The antibody Fv studied here covers a helical face and a neighbouring strand of the YhbY family RNA-binding protein from Methylomicrobium lacus, a surface that mixes hydrophobic and charged side chains. All structures and verdicts on binding come from computation, not measurement.

Target: MNSTDKKQLRAEAHSQKPVIMIGQAGLTPAVLAEIEIALDCHELLKVRIRAEREDRQRISQEIIASTGAELIQMIGQIAVLYRSNPEKRIKKEAPIKKSKPKPKPKPKPKPKKDFTNRW

Starting design: VH: EVQLVESGGGVVQPGGSLRLSCAASGFTVSDYWMHWVRQAPGKGLEWVSVIGMSSSRIYYADSVKGRFSISRDDSKNSLYLQMNSLRTEDTALYYCAKMYIEYDYDLGSLHIALDVWGQGTTVTVSS VL: QSVLTQPPSASGTPGQRVTISCSGSSSNIGGSGVNWYQQLPGTAPKLLIYSNNYRASGVPDRFSGSKSGTSASLAISGLQSEDEADYYCAAILLLGNNVFGGGTKLTVL

Structure prediction before any mutation:
Amino acid sequence: MNSTDKKQLRAEAHSQKPVIMIGQAGLTPAVLAEIEIALDCHELLKVRIRAEREDRQRISQEIIASTGAELIQMIGQIAVLYRSNPEKRIKKEAPIKKSKPKPKPKPKPKPKKDFTNRW
Amino acid sequence: EVQLVESGGGVVQPGGSLRLSCAASGFTVSDYWMHWVRQAPGKGLEWVSVIGMSSSRIYYADSVKGRFSISRDDSKNSLYLQMNSLRTEDTALYYCAKMYIEYDYDLGSLHIALDVWGQGTTVTVSS
Amino acid sequence: QSVLTQPPSASGTPGQRVTISCSGSSSNIGGSGVNWYQQLPGTAPKLLIYSNNYRASGVPDRFSGSKSGTSASLAISGLQSEDEADYYCAAILLLGNNVFGGGTKLTVL
Repeated sequence: MNSTDKKQLRAEAHSQKPVIMIGQAGLTPAVLAEIEIALDCHELLKVRIRAEREDRQRISQEIIASTGAELIQMIGQIAVLYRSNPEKRIKKEAPIKKSKPKPKPKPKPKPKKDFTNRW
Repeated sequence: EVQLVESGGGVVQPGGSLRLSCAASGFTVSDYWMHWVRQAPGKGLEWVSVIGMSSSRIYYADSVKGRFSISRDDSKNSLYLQMNSLRTEDTALYYCAKMYIEYDYDLGSLHIALDVWGQGTTVTVSS
Repeated sequence: QSVLTQPPSASGTPGQRVTISCSGSSSNIGGSGVNWYQQLPGTAPKLLIYSNNYRASGVPDRFSGSKSGTSASLAISGLQSEDEADYYCAAILLLGNNVFGGGTKLTVL
């Protein structure tokens, strides 16, 4: 990926909230599975790595090696990852949802959270 | 009306092959991670395989690696499982299932589950 | 073999509260959410609980889930005869062995 493409991805990522947090358990097979699914769905992904600097570097390298994602940017605890999904892009060239100049994306509604979800 | 319908099951001898189909309606298969899950008679659920939105994101259970191949055909909105070198322990009811995915930015995680299942198609491997 | 362990059976009488356990490890339950599926006799599985404690659409309040460390639990309060089914916990794991627990047959006495 060239530097112009990386600059565009950093700009797009700026307003996104982190999608996946890596906490006390670290980078487990289950967390890697979540990252794989998220990259396949979004291509561009923010991961918060709650660890010290040396551990953050090691964990980010492990994610890259395991997923084949490219590290676009590292800001503090946030790793910005990108992995192209050309099959998704081809399918999305079909007739358009009305794409307009955007405010920040809102989080998806949490359809089950409106129910009695305080357990 | 979201629905999955499996077909292609049957009786084969050990070493034989079968191709299972799963036809989807009410949603586009390529928009979701799609699974095969099987259940041997009187036994529990066993995950078999998954294909992601990207065709390069394919995973198999160790018990079927090298023998089974998952695929999809977007023009037919269908999922497939090619089963080769079948063994008696592959005898089961085979389900296809759709993965539900929702982002929870407050929790920093995904909500992930198999929210839609077919009724299954029966595979019997016997001499 | 399953990476998640469930008791093979559980039982209760109508109106009672029953819990079904699911034991895993830091590799699965410790790092990710747990789902629960209900399978009534002769039917396909149905999603019951996702992400530890969220109920799927149409699931009654008497079903609840929880997770602590590497263990999860499904609780059924106000037990009814129609709750007689097999119950499976599941984790998200794309590599290796079976992501479903072995299943628990719940009998309503």

Numbering runs sequentially along each chain. Binder residues are marked heavy or light, and all others belong to the target. Each variant is compared with the parent, the best design so far.

## Variant 1

What does heavy Y105→F do in CDR-H3?

Result: The variant comes out far behind in the prediction. The tyrosine rests against target K17 and V19, but phenylalanine yields no reliable pose. Only a hydroxyl is removed, and it has no identified hydrogen bond to the target, so the contacts leave the drop unexplained.

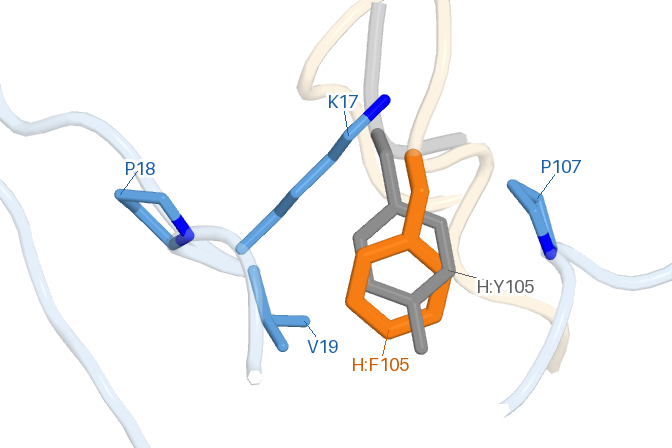
Heavy Y105→F is overlaid on the parent's pose near target K17, P18 and V19, with the old side chain gray, the new one orange and target residues blue. Only one of the repeated predictions is pictured each time, with dashes for its possible hydrogen bonds; the text counts only contacts that most of the models share.

## Variant 2

How does heavy M53→L fare in CDR-H2?

Result: The prediction puts it well behind, with no trustworthy pose. The methionine lies against target D40 and C41 while its backbone hydrogen-bonds to D40. Leucine is also hydrophobic, but its branched shape may fit poorly where a flexible, unbranched chain sits.

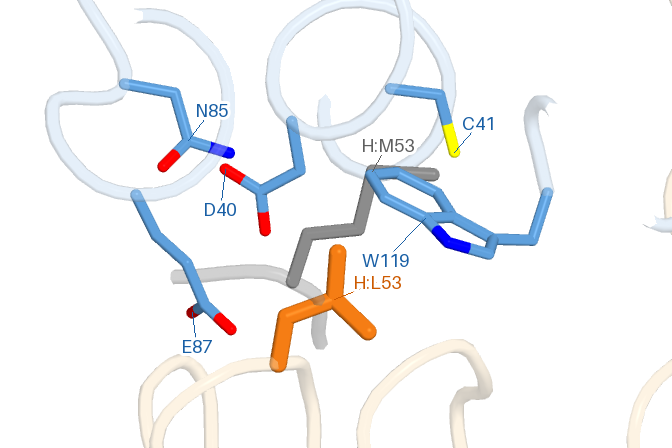
Heavy M53→L is shown near target D40, C41 and E87.

## Variant 3

What follows from light Y54→N in CDR-L2?

Result: It comes out about level in the prediction, and the parent stays. Neither side chain touches the target consistently. The pose moves, bringing heavy I112 against target I37 and breaking the backbone hydrogen bond from heavy L110 to E34.

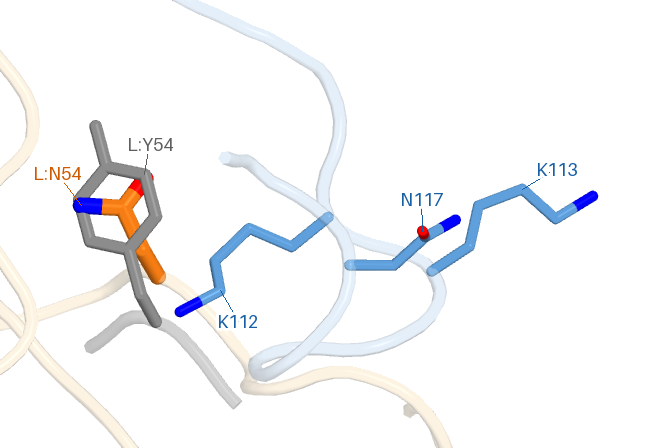
Light Y54→N is shown with target K112, K113 and N117.

## Variant 4

What happens with heavy I112→L/light G31→D, in CDR-H3 and CDR-L1?

Result: The pair comes out ahead in the prediction and is carried forward. Heavy I112 only grazes target E34 and I37, whereas leucine settles against I37, plausibly a better hydrophobic fit. Light G31 brushes T28, A30, V31 and E34, and the aspartate similarly skims G23, A25 and V31. Neither change is tested alone, so the credit cannot be assigned.

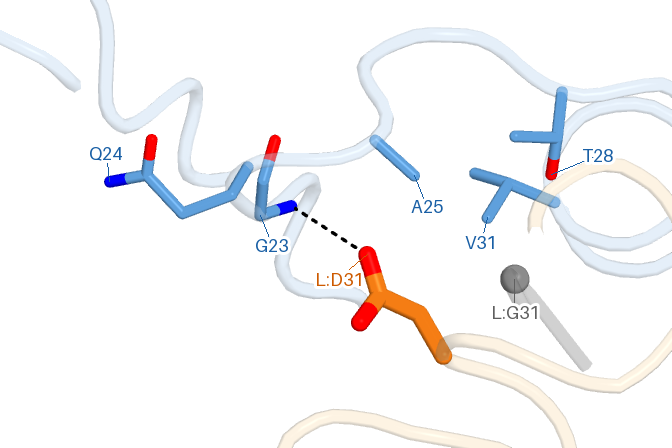
Light G31→D is shown among target G23, A25, T28 and V31.

## Variant 5

How does heavy D31→S/I101→S, in CDR-H1 and CDR-H3, compare?

Result: This variant falls far behind in the prediction and has no dependable pose. Heavy D31 makes no lasting target contact, while heavy I101 covers target I37 and C41. A small polar serine would leave that hydrophobic patch less covered, a likely explanation, although the two changes are not separated.

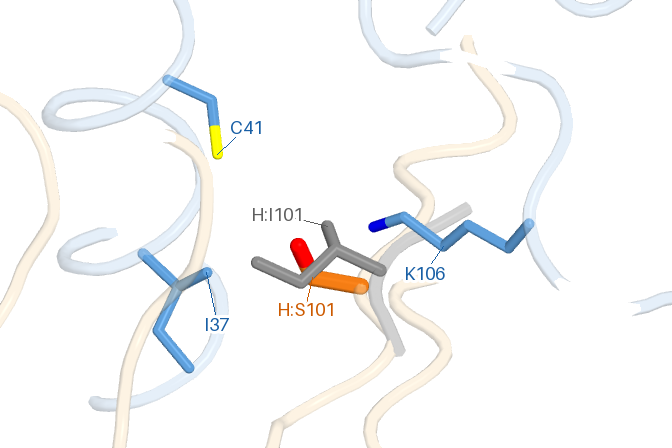
Heavy I101→S is overlaid on the parent's pose beside target I37 and C41.

## Variant 6

What is the effect of heavy G108→E in CDR-H3?

Result: The prediction leaves it a long way behind, without a credible pose. The glycine forms a backbone-to-backbone hydrogen bond with target M21. The loop, as arranged in this parent, may have trouble accommodating a long charged side chain.

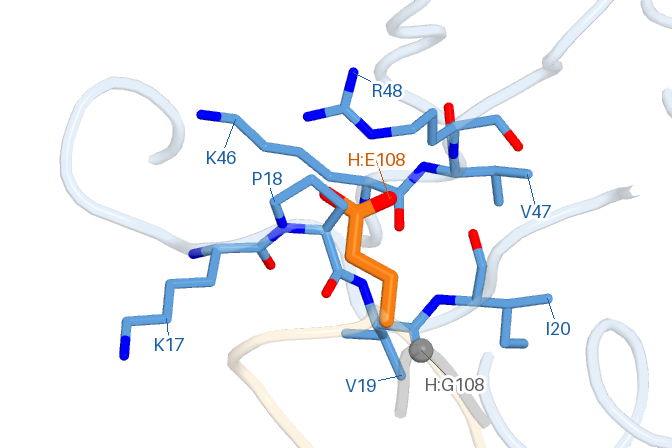
Heavy G108→E is overlaid on the parent's pose near target V19, I20, K46 and R48.

## Variant 7

Where does heavy W33→E, in CDR-H1, leave the design?

Result: It ends up far behind in the prediction. The tryptophan spreads over target E36, I37 and D40 and hydrogen-bonds to D40, while glutamate scarcely reaches I37. Replacing a broad ring with a negative charge near two acids probably costs both packing and charge compatibility.

In the altered pose, heavy R57 gains a salt bridge to D40 and light L94 meets P29. However, heavy Y59 loses its hydrogen bond to E36, heavy M99 leaves I37, and heavy I101 leaves C41.

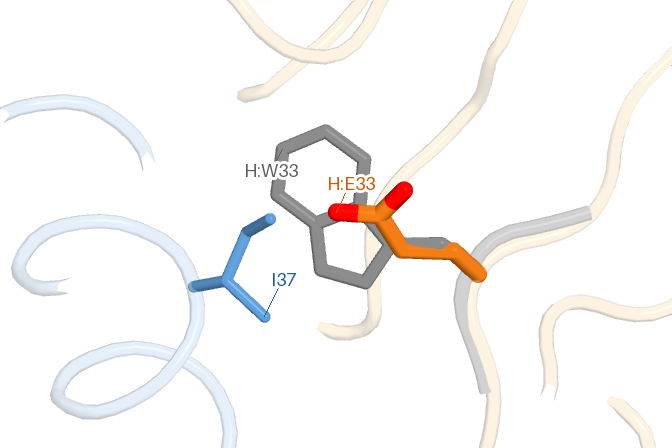
Heavy W33→E is shown beside target I37, with the parent overlaid on the variant's pose.

## Variant 8

What does light Y50→K do in the framework?

Result: In the prediction, the variant comes out well behind. Neither residue has a stable target contact, so the effect is presumably indirect. The binder shifts, losing the backbone hydrogen bond from heavy L110 to target E34 and the packing of light L94 against E36.

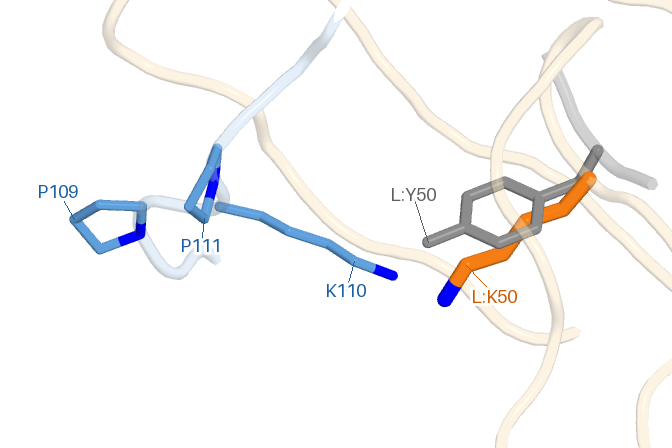
Light Y50→K is shown with target P109, K110 and P111.

## Variant 9

How does heavy Y103→P fare in CDR-H3?

Result: The prediction places it ahead, and it becomes the parent. The tyrosine lies against target V19 and H42 and hydrogen-bonds to H42, while proline only brushes V19. As the pose adjusts, heavy W33 also loses its packing on E36, and light L93 on P29. These losses do not explain the gain. Proline restricts the backbone and may favor a useful loop shape.

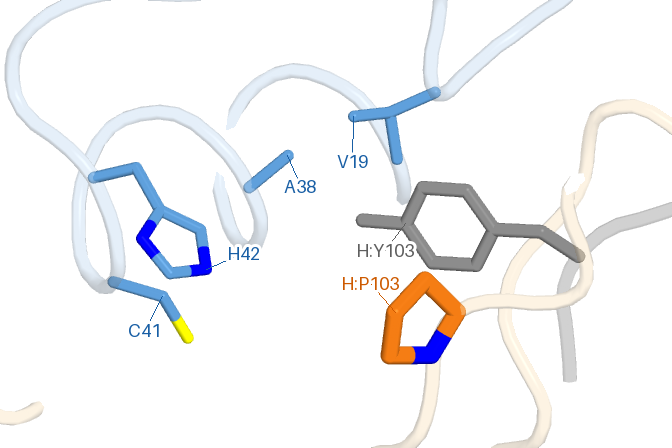
Heavy Y103→P is shown near target V19, A38, C41 and H42.

## Variant 10

What follows from heavy M99→R in CDR-H3?

Result: The variant drops far behind in the prediction, and no reliable pose emerges. The methionine sits against target I37. Arginine would bring a bulky charged group to this hydrophobic contact, where it is probably costly to bury.

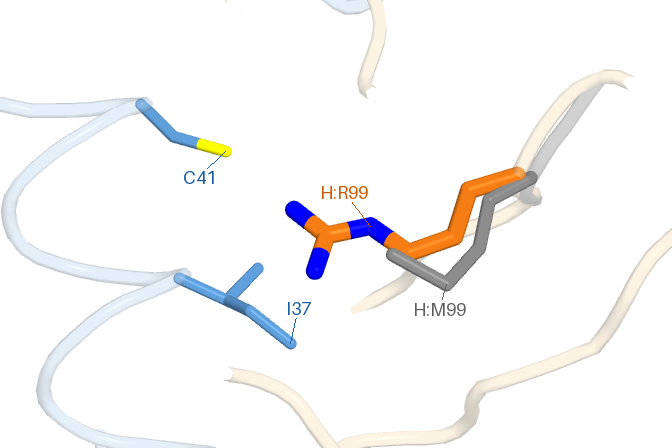
Heavy M99→R is overlaid on the parent's pose beside target I37 and C41.

## Variant 11

What happens with heavy D115→T/light Y50→R, in CDR-H3 and the framework?

Result: The pair roughly ties in the prediction and is not kept. Neither position holds a target contact before or after. With a shift in pose, heavy I101 meets target W119 and heavy Y105 meets P18. Light position 50 can therefore carry a positive charge here. The contrast with lysine could reflect the side chain, the accompanying change or the different parent.

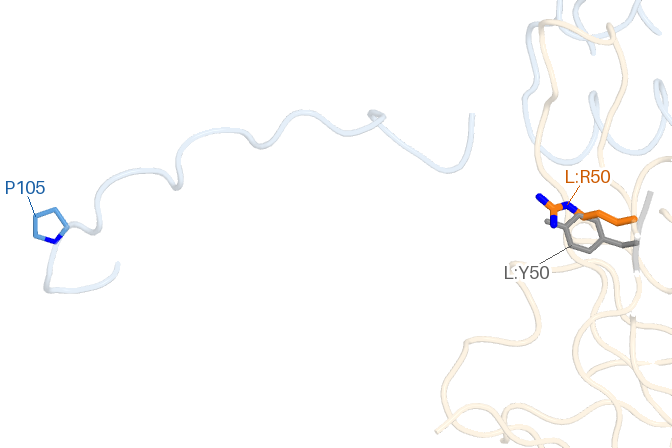
Light Y50→R is shown with target P105.

## Variant 12

How does heavy D104→Y compare in CDR-H3?

Result: It comes out far behind in the prediction. Both aspartate and tyrosine merely graze target V19, so the ring adds no substantial packing. The pose moves and heavy L110 loses its backbone hydrogen bond to E34. That bond also disappears harmlessly in variant 3, so its loss alone is a weak explanation.

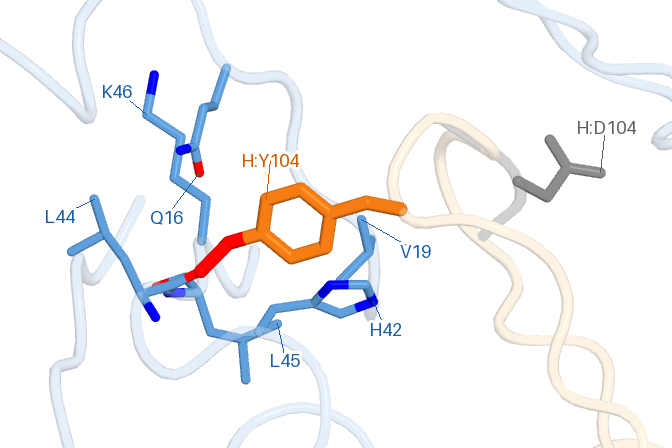
Heavy D104→Y is shown near target V19, H42 and K46, with the parent overlaid on the variant's pose.

## Variant 13

What is the effect of light S32→V in CDR-L1?

Result: The prediction has it about even, so serine stays. In this parent the serine just brushes target A30. Valine fits more closely against it, and the shifted pose brings heavy I101 against W119, but the added hydrophobic contact gives no clear predicted benefit.

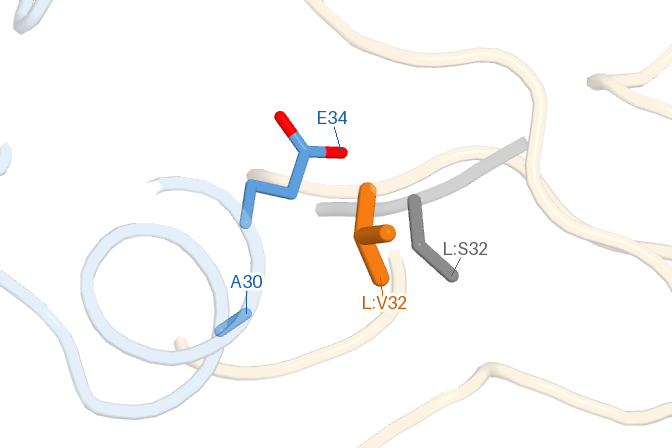
Light S32→V is shown beside target A30 and E34.

## Variant 14

What does light Y54→N do in the current parent?

Result: It again comes out level in the prediction and is not adopted. The pose shifts, but neither residue keeps a target contact, consistent with a tolerant position.

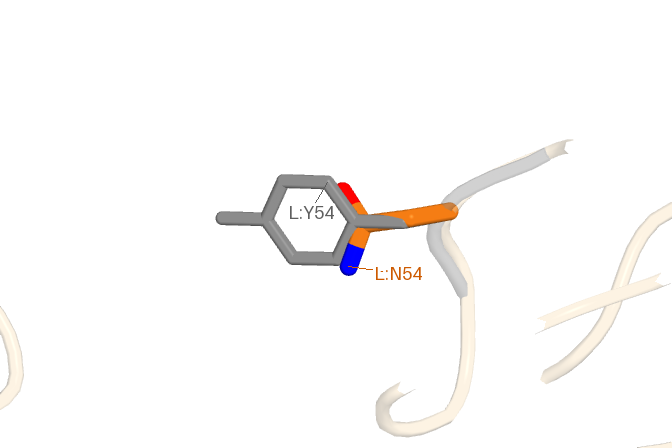
Light Y54→N is shown with the parent overlaid on the variant's pose and no target residue close enough to draw.

## Variant 15

What does heavy G108→E do in the current parent?

Result: This time it comes out ahead in the prediction and is kept. The backbone hydrogen bond to target M21 survives a shift in pose, and the glutamate lies against R48 and forms a salt bridge with it. This parent differs from that of variant 6 only by heavy Y103→P, which suggests that the proline lets the loop place glutamate productively.

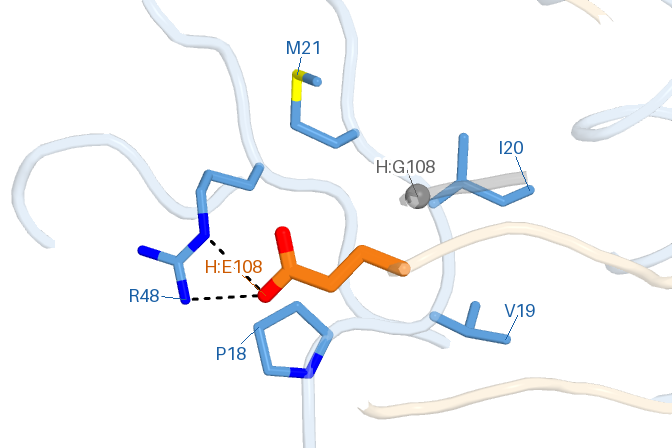
Heavy G108→E is shown near target V19, M21 and R48.

## What the target wants

Variant 15 is the best design overall, far ahead of the start in the prediction and with a confidently modelled interface. It carries heavy Y103→P/G108→E/I112→L and light G31→D.

Final design: VH: EVQLVESGGGVVQPGGSLRLSCAASGFTVSDYWMHWVRQAPGKGLEWVSVIGMSSSRIYYADSVKGRFSISRDDSKNSLYLQMNSLRTEDTALYYCAKMYIEPDYDLESLHLALDVWGQGTTVTVSS VL: QSVLTQPPSASGTPGQRVTISCSGSSSNIGDSGVNWYQQLPGTAPKLLIYSNNYRASGVPDRFSGSKSGTSASLAISGLQSEDEADYYCAAILLLGNNVFGGGTKLTVL

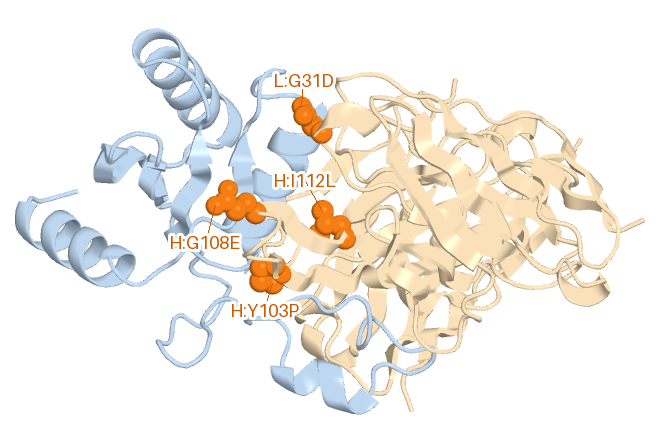
The final complex is shown with the target pale blue, the binder pale orange and side chains that differ from the start as orange spheres.

The predictions favor hydrophobic cover for target I37 and C41, supplied between them by heavy W33, M53, M99, I101, L110 and L112. The acids nearby take polar partners: D40 hydrogen-bonds to heavy W33 and the backbone of heavy M53 and S54, while E36 and E87 form salt bridges with heavy R57 and R72, respectively.

Along the strand, the models favor backbone pairing of heavy E108 and S109 with target M21 and V19, tyrosine at heavy 105, and an acid facing R48, provided heavy 103 is proline. Light L93, L94 and L95 cover the helix from P29 to E36, and light D31 hydrogen-bonds to T28 in the final model.

The predictions argue against glutamate at heavy 33, arginine at heavy 99, tyrosine at heavy 104, lysine at light 50 and the paired serines at heavy 31 and 101. Even the conservative heavy M53→L and Y105→F are disfavored, while the changes tried at light 32 and 54 make little difference. Each preference is conditional on the parent in which it is tested.